# Design review: a minibinder against a thioesterase domain-containing protein

The target was a thioesterase domain-containing protein, and the sequence used may represent just one domain.

Target sequence: MRVAPYFIEEYVRWSDVDFAGIIFYGSYVRFFEIAETELFRACGLAYAQVFDRYDVFLPRKAVHSEFYSPARLDDRLRVATYVGRIGTTSLTLNFDVFRGTGQALTAAGWMVLVCVDRKQLRPRPLPAALIEALAPHTLSLEAARAQLGAALPAP

Starting binder, 81 residues: RRYRVDSVTVLAHKVDDDEGYVLFREVVDGATYTVNAPLRRDGDRWRATELNVVDGDDPDVVPALLYRYEVDPDIARVRVR

The site combined the target's N-terminus (M1 to V3), a strand and adjoining loop (V83 to T88), and a stretch of helix and loop between I131 and Q147. The binder faced it with residues from strands 1, 2, 3 and 5.

All structures and binding outcomes here were computed, and none was measured. Each mutant was made from, and compared with, the best design up to that point, called the parent sequence.

## 1. R25N

The R25N mutant was predicted to lose much of its affinity for the target. In the parent sequence, R25 on strand 2 only grazed target I86 and G87, yet with asparagine the binder could not be placed reliably. Arginine's reach or charge may have mattered, although such slight contact did not explain so large a loss. The replacement was dropped.

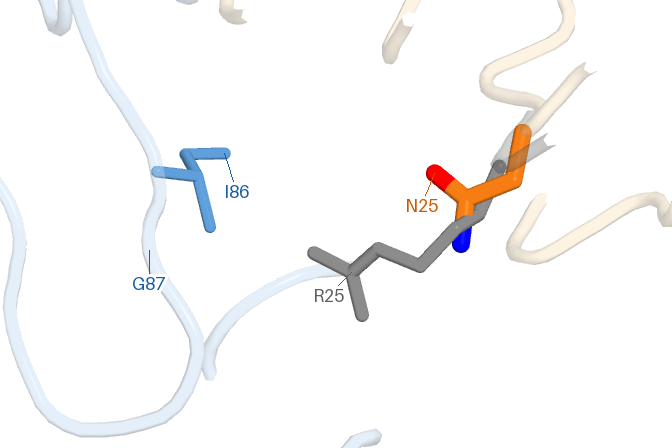
R25N beside target I86 and G87, with the old side chain gray, the new one orange and target residues blue. Throughout, dashed lines are the polar contacts of just the one model drawn; the text goes by what most predictions agree on, which may be fewer bonds.

## 2. D16E+E26V

When D16E+E26V was put into the binder, predicted affinity rose. Binder position 16, on strand 1, brushed target M1 with either acid, while position 26, on strand 2, had no lasting contact before or after. Valine suits a β-strand and may have steadied the binder, but the contacts offered no explanation, and neither replacement was tested alone. This mutant became the parent sequence.

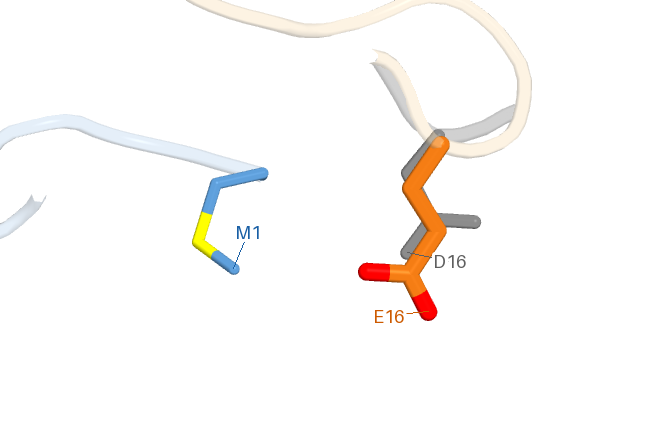
D16E beside target M1.

## 3. V54I+Y67E

The expected effect of V54I+Y67E was weaker binding. Binder V54, on strand 5, lay against target G84, T138 and L139 and shared a backbone hydrogen bond with I86. Isoleucine kept that bond but exchanged G84 for side contacts with R85 and I86. Binder N52 lost its bond to the target S140 backbone, and binder L23 lost contact with target A135.

The extra carbon may have crowded a close fit. However, Y67E on strand 6 could also have contributed, despite making no sustained contact in either form. Neither was kept.

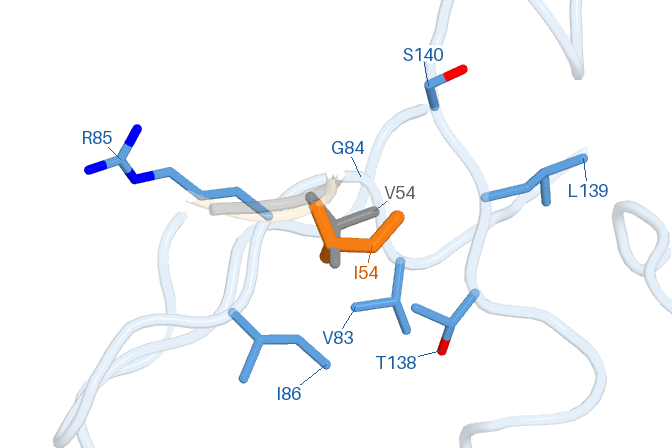
V54I with target V83 to I86 and T138 to S140.

## 4. L39V

The L39V mutant was predicted to keep roughly the affinity of the parent sequence. Neither side chain at this strand 3 position engaged the target consistently. Binder L23 again parted from target A135, which suggested that this contact was dispensable. L39 stayed.

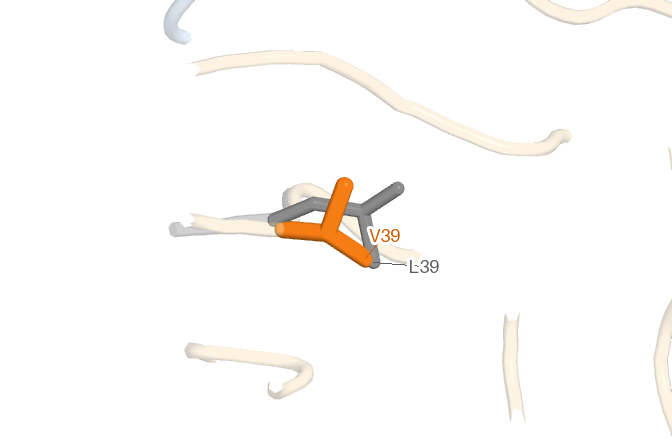
L39V, with no target residue near enough to draw.

## 5. L11R+Y21M

With L11R+Y21M in the binder, modelled affinity fell. On strand 1, L11 had made a hydrophobic contact with target I131, whereas arginine hydrogen-bonded to the target G87 backbone. On strand 2, methionine preserved Y21's contacts with target M1, V3, A135 and P136. Binder A12 and L23 now met target I131, with L23 leaving A135, and binder K14 reached target E132.

Trading a nonpolar contact for a polar one may have been costly, but this pair alone could not separate the replacements. Both were dropped.

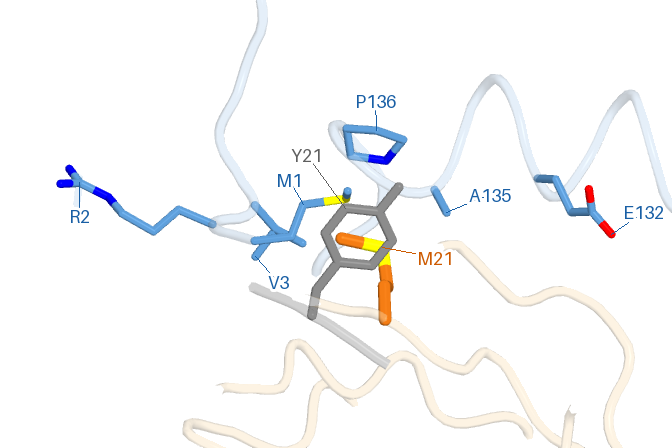
Y21M with target M1 to V3, E132, A135 and P136.

## 6. E50K

The computed effect of E50K was to weaken binding. E50, in a binder loop, lightly touched target A143 and Q147, while lysine held no persistent contact. Nearby, binder N52 lost its hydrogen bonds to both the backbone and side chain of target S140. The charge reversal may therefore have acted indirectly, by unsettling this polar edge of the interface. E50 was retained.

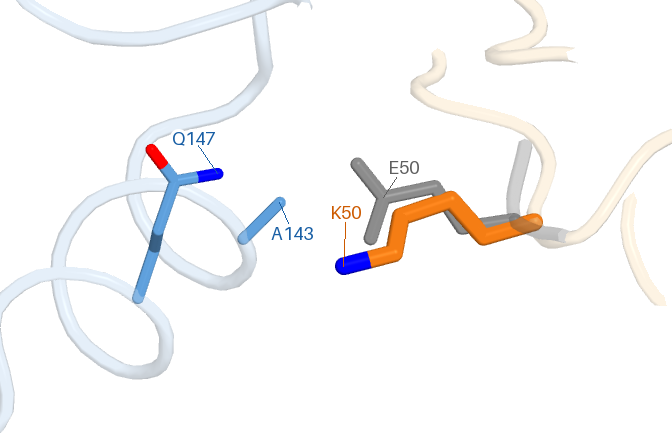
E50K beside target A143 and Q147.

## 7. K14R+V54T

The K14R+V54T mutant was predicted to lose affinity. Arginine on strand 1 rested against target M1 as lysine had. Threonine kept valine's contacts with target G84, T138 and L139 and the backbone bond to I86, although binder P38 lost touch with target V3.

Threonine resembles valine in shape but puts a hydroxyl in place of a methyl, which may be unfavorable where water is excluded. K14R could equally have contributed, and neither was carried forward.

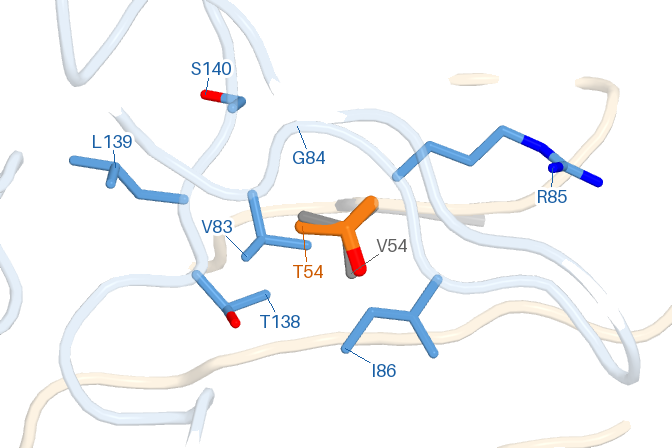
V54T with target V83 to I86 and T138 to S140.

## 8. Y21M+R25Y

When Y21M+R25Y was introduced, predicted affinity fell sharply. Methionine again covered target M1, V3, A135 and P136, and the new Y25 hydrogen-bonded to the backbone of target I86, which arginine had only skimmed. Binder A12 gained target I131, but binder L23 lost target A135, and binder N52 lost both target L139 and its bond to the S140 backbone.

A rigid ring at position 25 may have shifted the binder, gaining a local bond at the expense of contacts elsewhere. The parent sequence was unchanged.

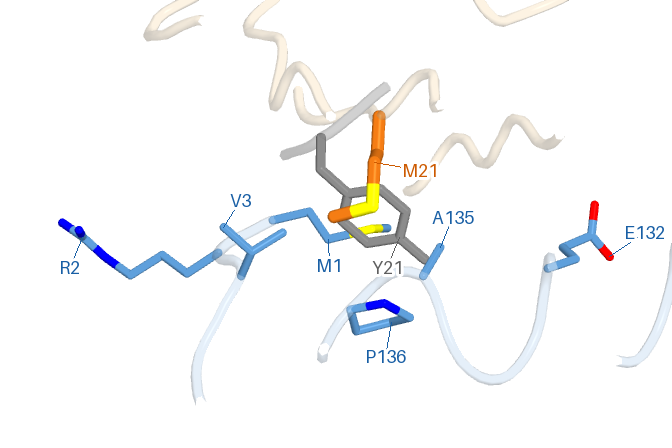
Y21M beside target M1 to V3, E132, A135 and P136.

## 9. E70D

E70D was expected to leave binding neither stronger nor weaker. It shortened a strand 6 side chain while preserving the charge, and neither acid made regular contact with the target. The contact between binder L23 and target A135 disappeared without evident cost. E70 stayed.

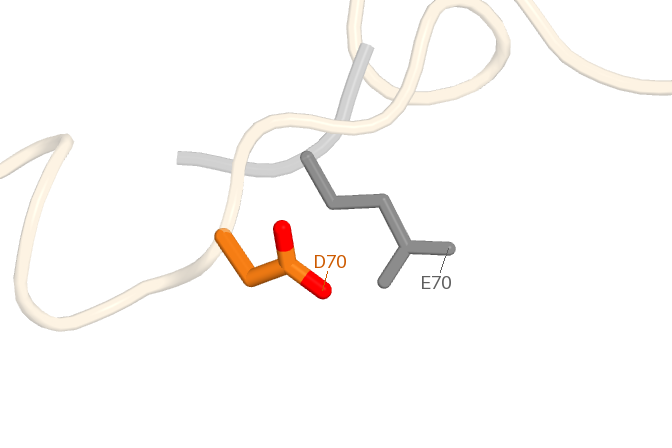
E70D, with the old binder laid onto the new pose and no target residue near enough to draw.

## 10. Y21M

The Y21M mutant was predicted to bind about as well as the parent sequence. Methionine held target M1, V3 and A135 but let go of P136, and binder L23 lost target A135. A flexible hydrophobic chain apparently did most of the ring's work.

This pointed to L11R and R25Y as the likelier causes of the losses in mutants 5 and 8, though effects specific to each pairing remained possible. Y21 was retained.

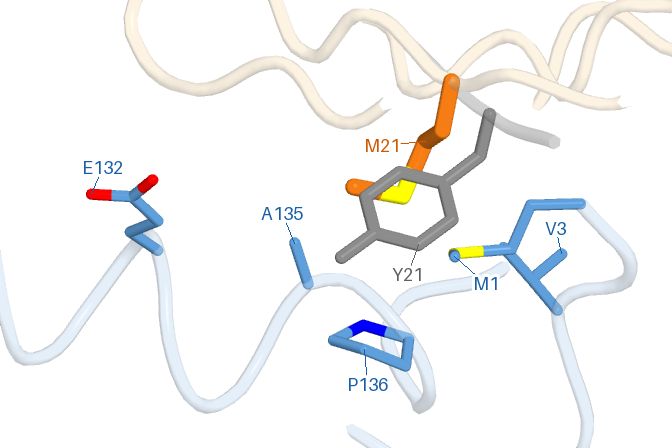
Y21M with target M1, V3, E132, A135 and P136.

## 11. L66T

When L66T was put into the binder, predicted affinity rose greatly. Neither leucine nor threonine at this strand 6 position had a stable contact with the target, so the contacts did not account for the gain. Threonine is β-branched and favors strands, and it may have helped the sheet hold its binding shape. This mutant became the parent sequence, with D16E+E26V still in place.

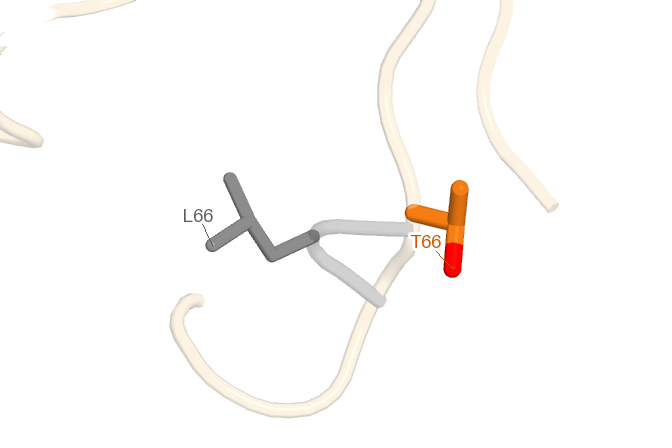
L66T, with no target residue close enough to show.

## 12. E16K

The modelled effect of E16K was little change in binding. Glutamate had been at the fringe of target M1, and lysine made no lasting contact. Tolerance of a reversed charge suggested that binder position 16 supplied no important electrostatic interaction. E16 stayed.

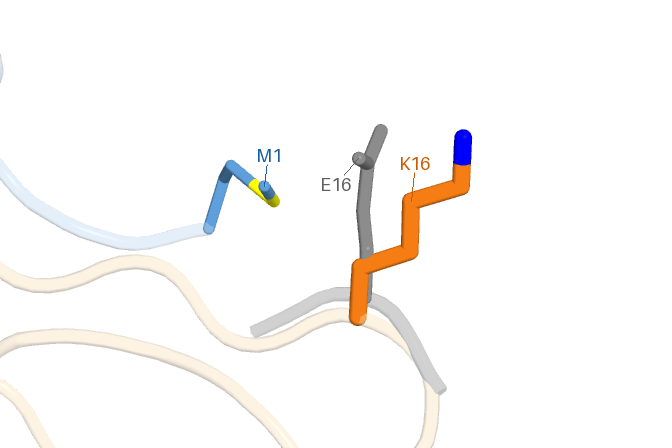
E16K beside target M1.

## 13. Y21H+L23Y

The Y21H+L23Y mutant was predicted to lose a great deal of affinity. On strand 2, Y21 had covered target M1, V3, A135 and P136, while binder L23 made only glancing contact with target I86, I131 and A135. The mutant had no dependable binding orientation, so its contacts could not be read.

Histidine may have been too polar for that patch, or tyrosine too bulky at position 23. Both were discarded.

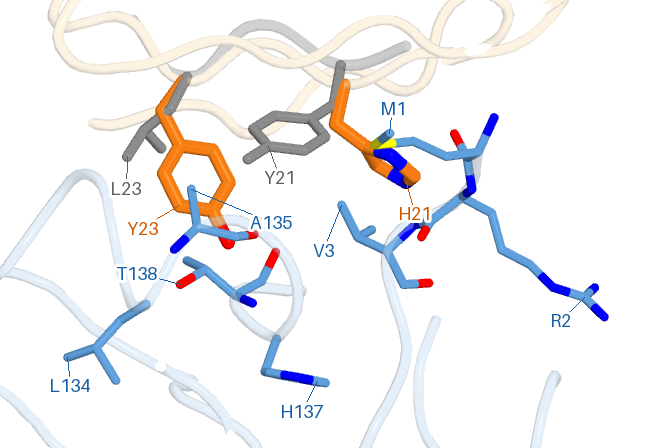
Y21H+L23Y laid onto the earlier design's pose, with target M1 to V3, L134, A135, H137 and T138.

## 14. Y21R+L39I

With Y21R+L39I in the binder, computed affinity dropped steeply. Of tyrosine's target partners, arginine kept only M1, giving up V3, A135 and P136. Isoleucine lost L39's faint contact with target M1. Binder K14 and E19 also released M1, with K14 moving to target E132 and binder A12 gaining target A128 and I131.

A charge on the hydrophobic patch was the likelier cause, since position 39 had earlier tolerated valine, but Y21R was not isolated. Neither replacement was kept.

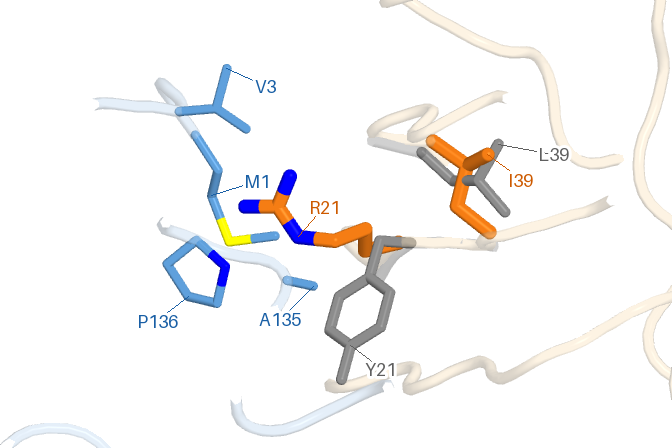
Y21R+L39I with target M1, V3, A135 and P136, the old binder laid onto the new pose.

## 15. L11M+N52D

The predicted effect of L11M+N52D was weaker binding. Methionine maintained L11's contact with target I131. Aspartate, on strand 5, kept N52's hydrogen bonds to target S140 but lost L139. Binder V54 lost its backbone bond to target I86, while binder R25 gained a bond to that backbone. Binder D55 shifted its packing from target I86 to R85, and binder N36 replaced P38 against target V3.

The added charge may have displaced strand 5, although L11M could not be excluded. The pair was dropped.

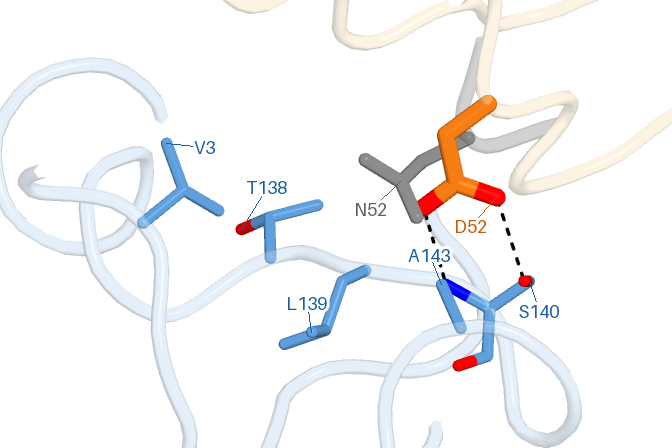
N52D with target V3, T138 to S140 and A143.

## 16. K14I

The K14I mutant was predicted to bind far more weakly. Binder K14 had lain against target M1, and with isoleucine no trustworthy placement emerged. Arginine had preserved that contact in mutant 7, so the position may need length, flexibility or positive charge, which a short, branched hydrocarbon lacks. K14 was retained.

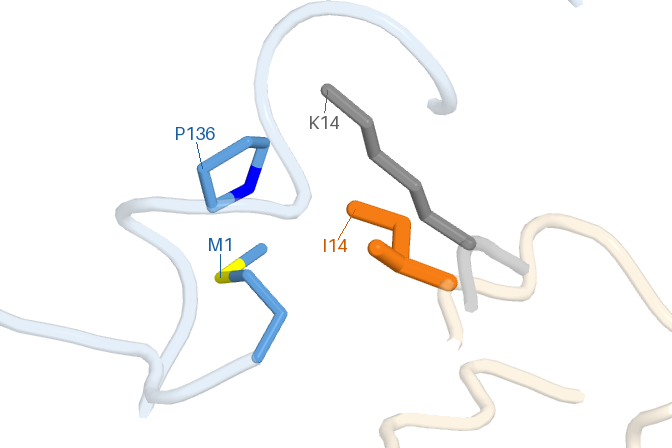
K14I beside target M1 and P136.

## The final design and what the target wants

The best design was mutant 11, carrying D16E+E26V+L66T. It was predicted to bind far better than the starting binder, with a confidently modelled interface.

Final sequence: RRYRVDSVTVLAHKVEDDEGYVLFRVVVDGATYTVNAPLRRDGDRWRATELNVVDGDDPDVVPALTYRYEVDPDIARVRVR

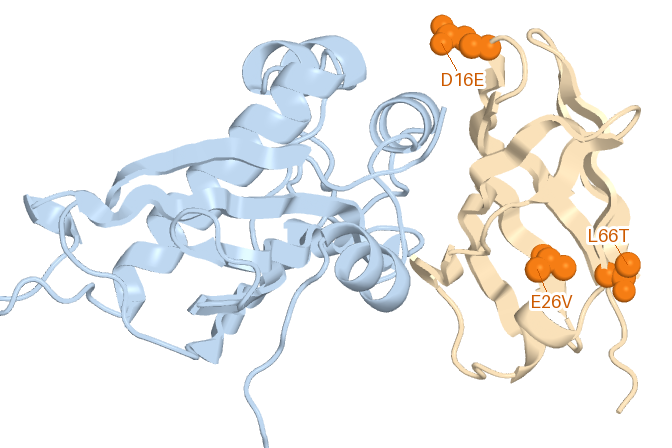
The final complex, with the target pale blue, the binder pale orange and the side chains changed by D16E+E26V+L66T as orange spheres.

The predictions favored a large, mostly nonpolar side chain at binder position 21, over target M1, V3, A135 and P136. Tyrosine and methionine both served, whereas pairs containing histidine or arginine there fared much worse. Around it, the favored design placed L11 against target I131, K14 and E19 against target M1, and P38 against target V3, with binder N36 bonding to the backbone of target A135 and T138.

On strand 5, the predictions favored a small nonpolar V54, backbone-bonded to target I86, and a neutral N52 bonding to target S140, though alternatives at both were tested only in pairs. Binder D55 formed a salt bridge with target R85 and was never varied. Binder R25, which finally bonded to the target G87 backbone, and the acidic E50 were also best left alone.

The modelling argued against new charges at binder positions 11, 21 and 52, aromatic rings at 23 and 25, and isoleucine at 14, with only the last tested singly. The predicted gains came from positions with little or no target contact, most clearly L66T, which favored preserving the contacting residues while varying the strands that support them.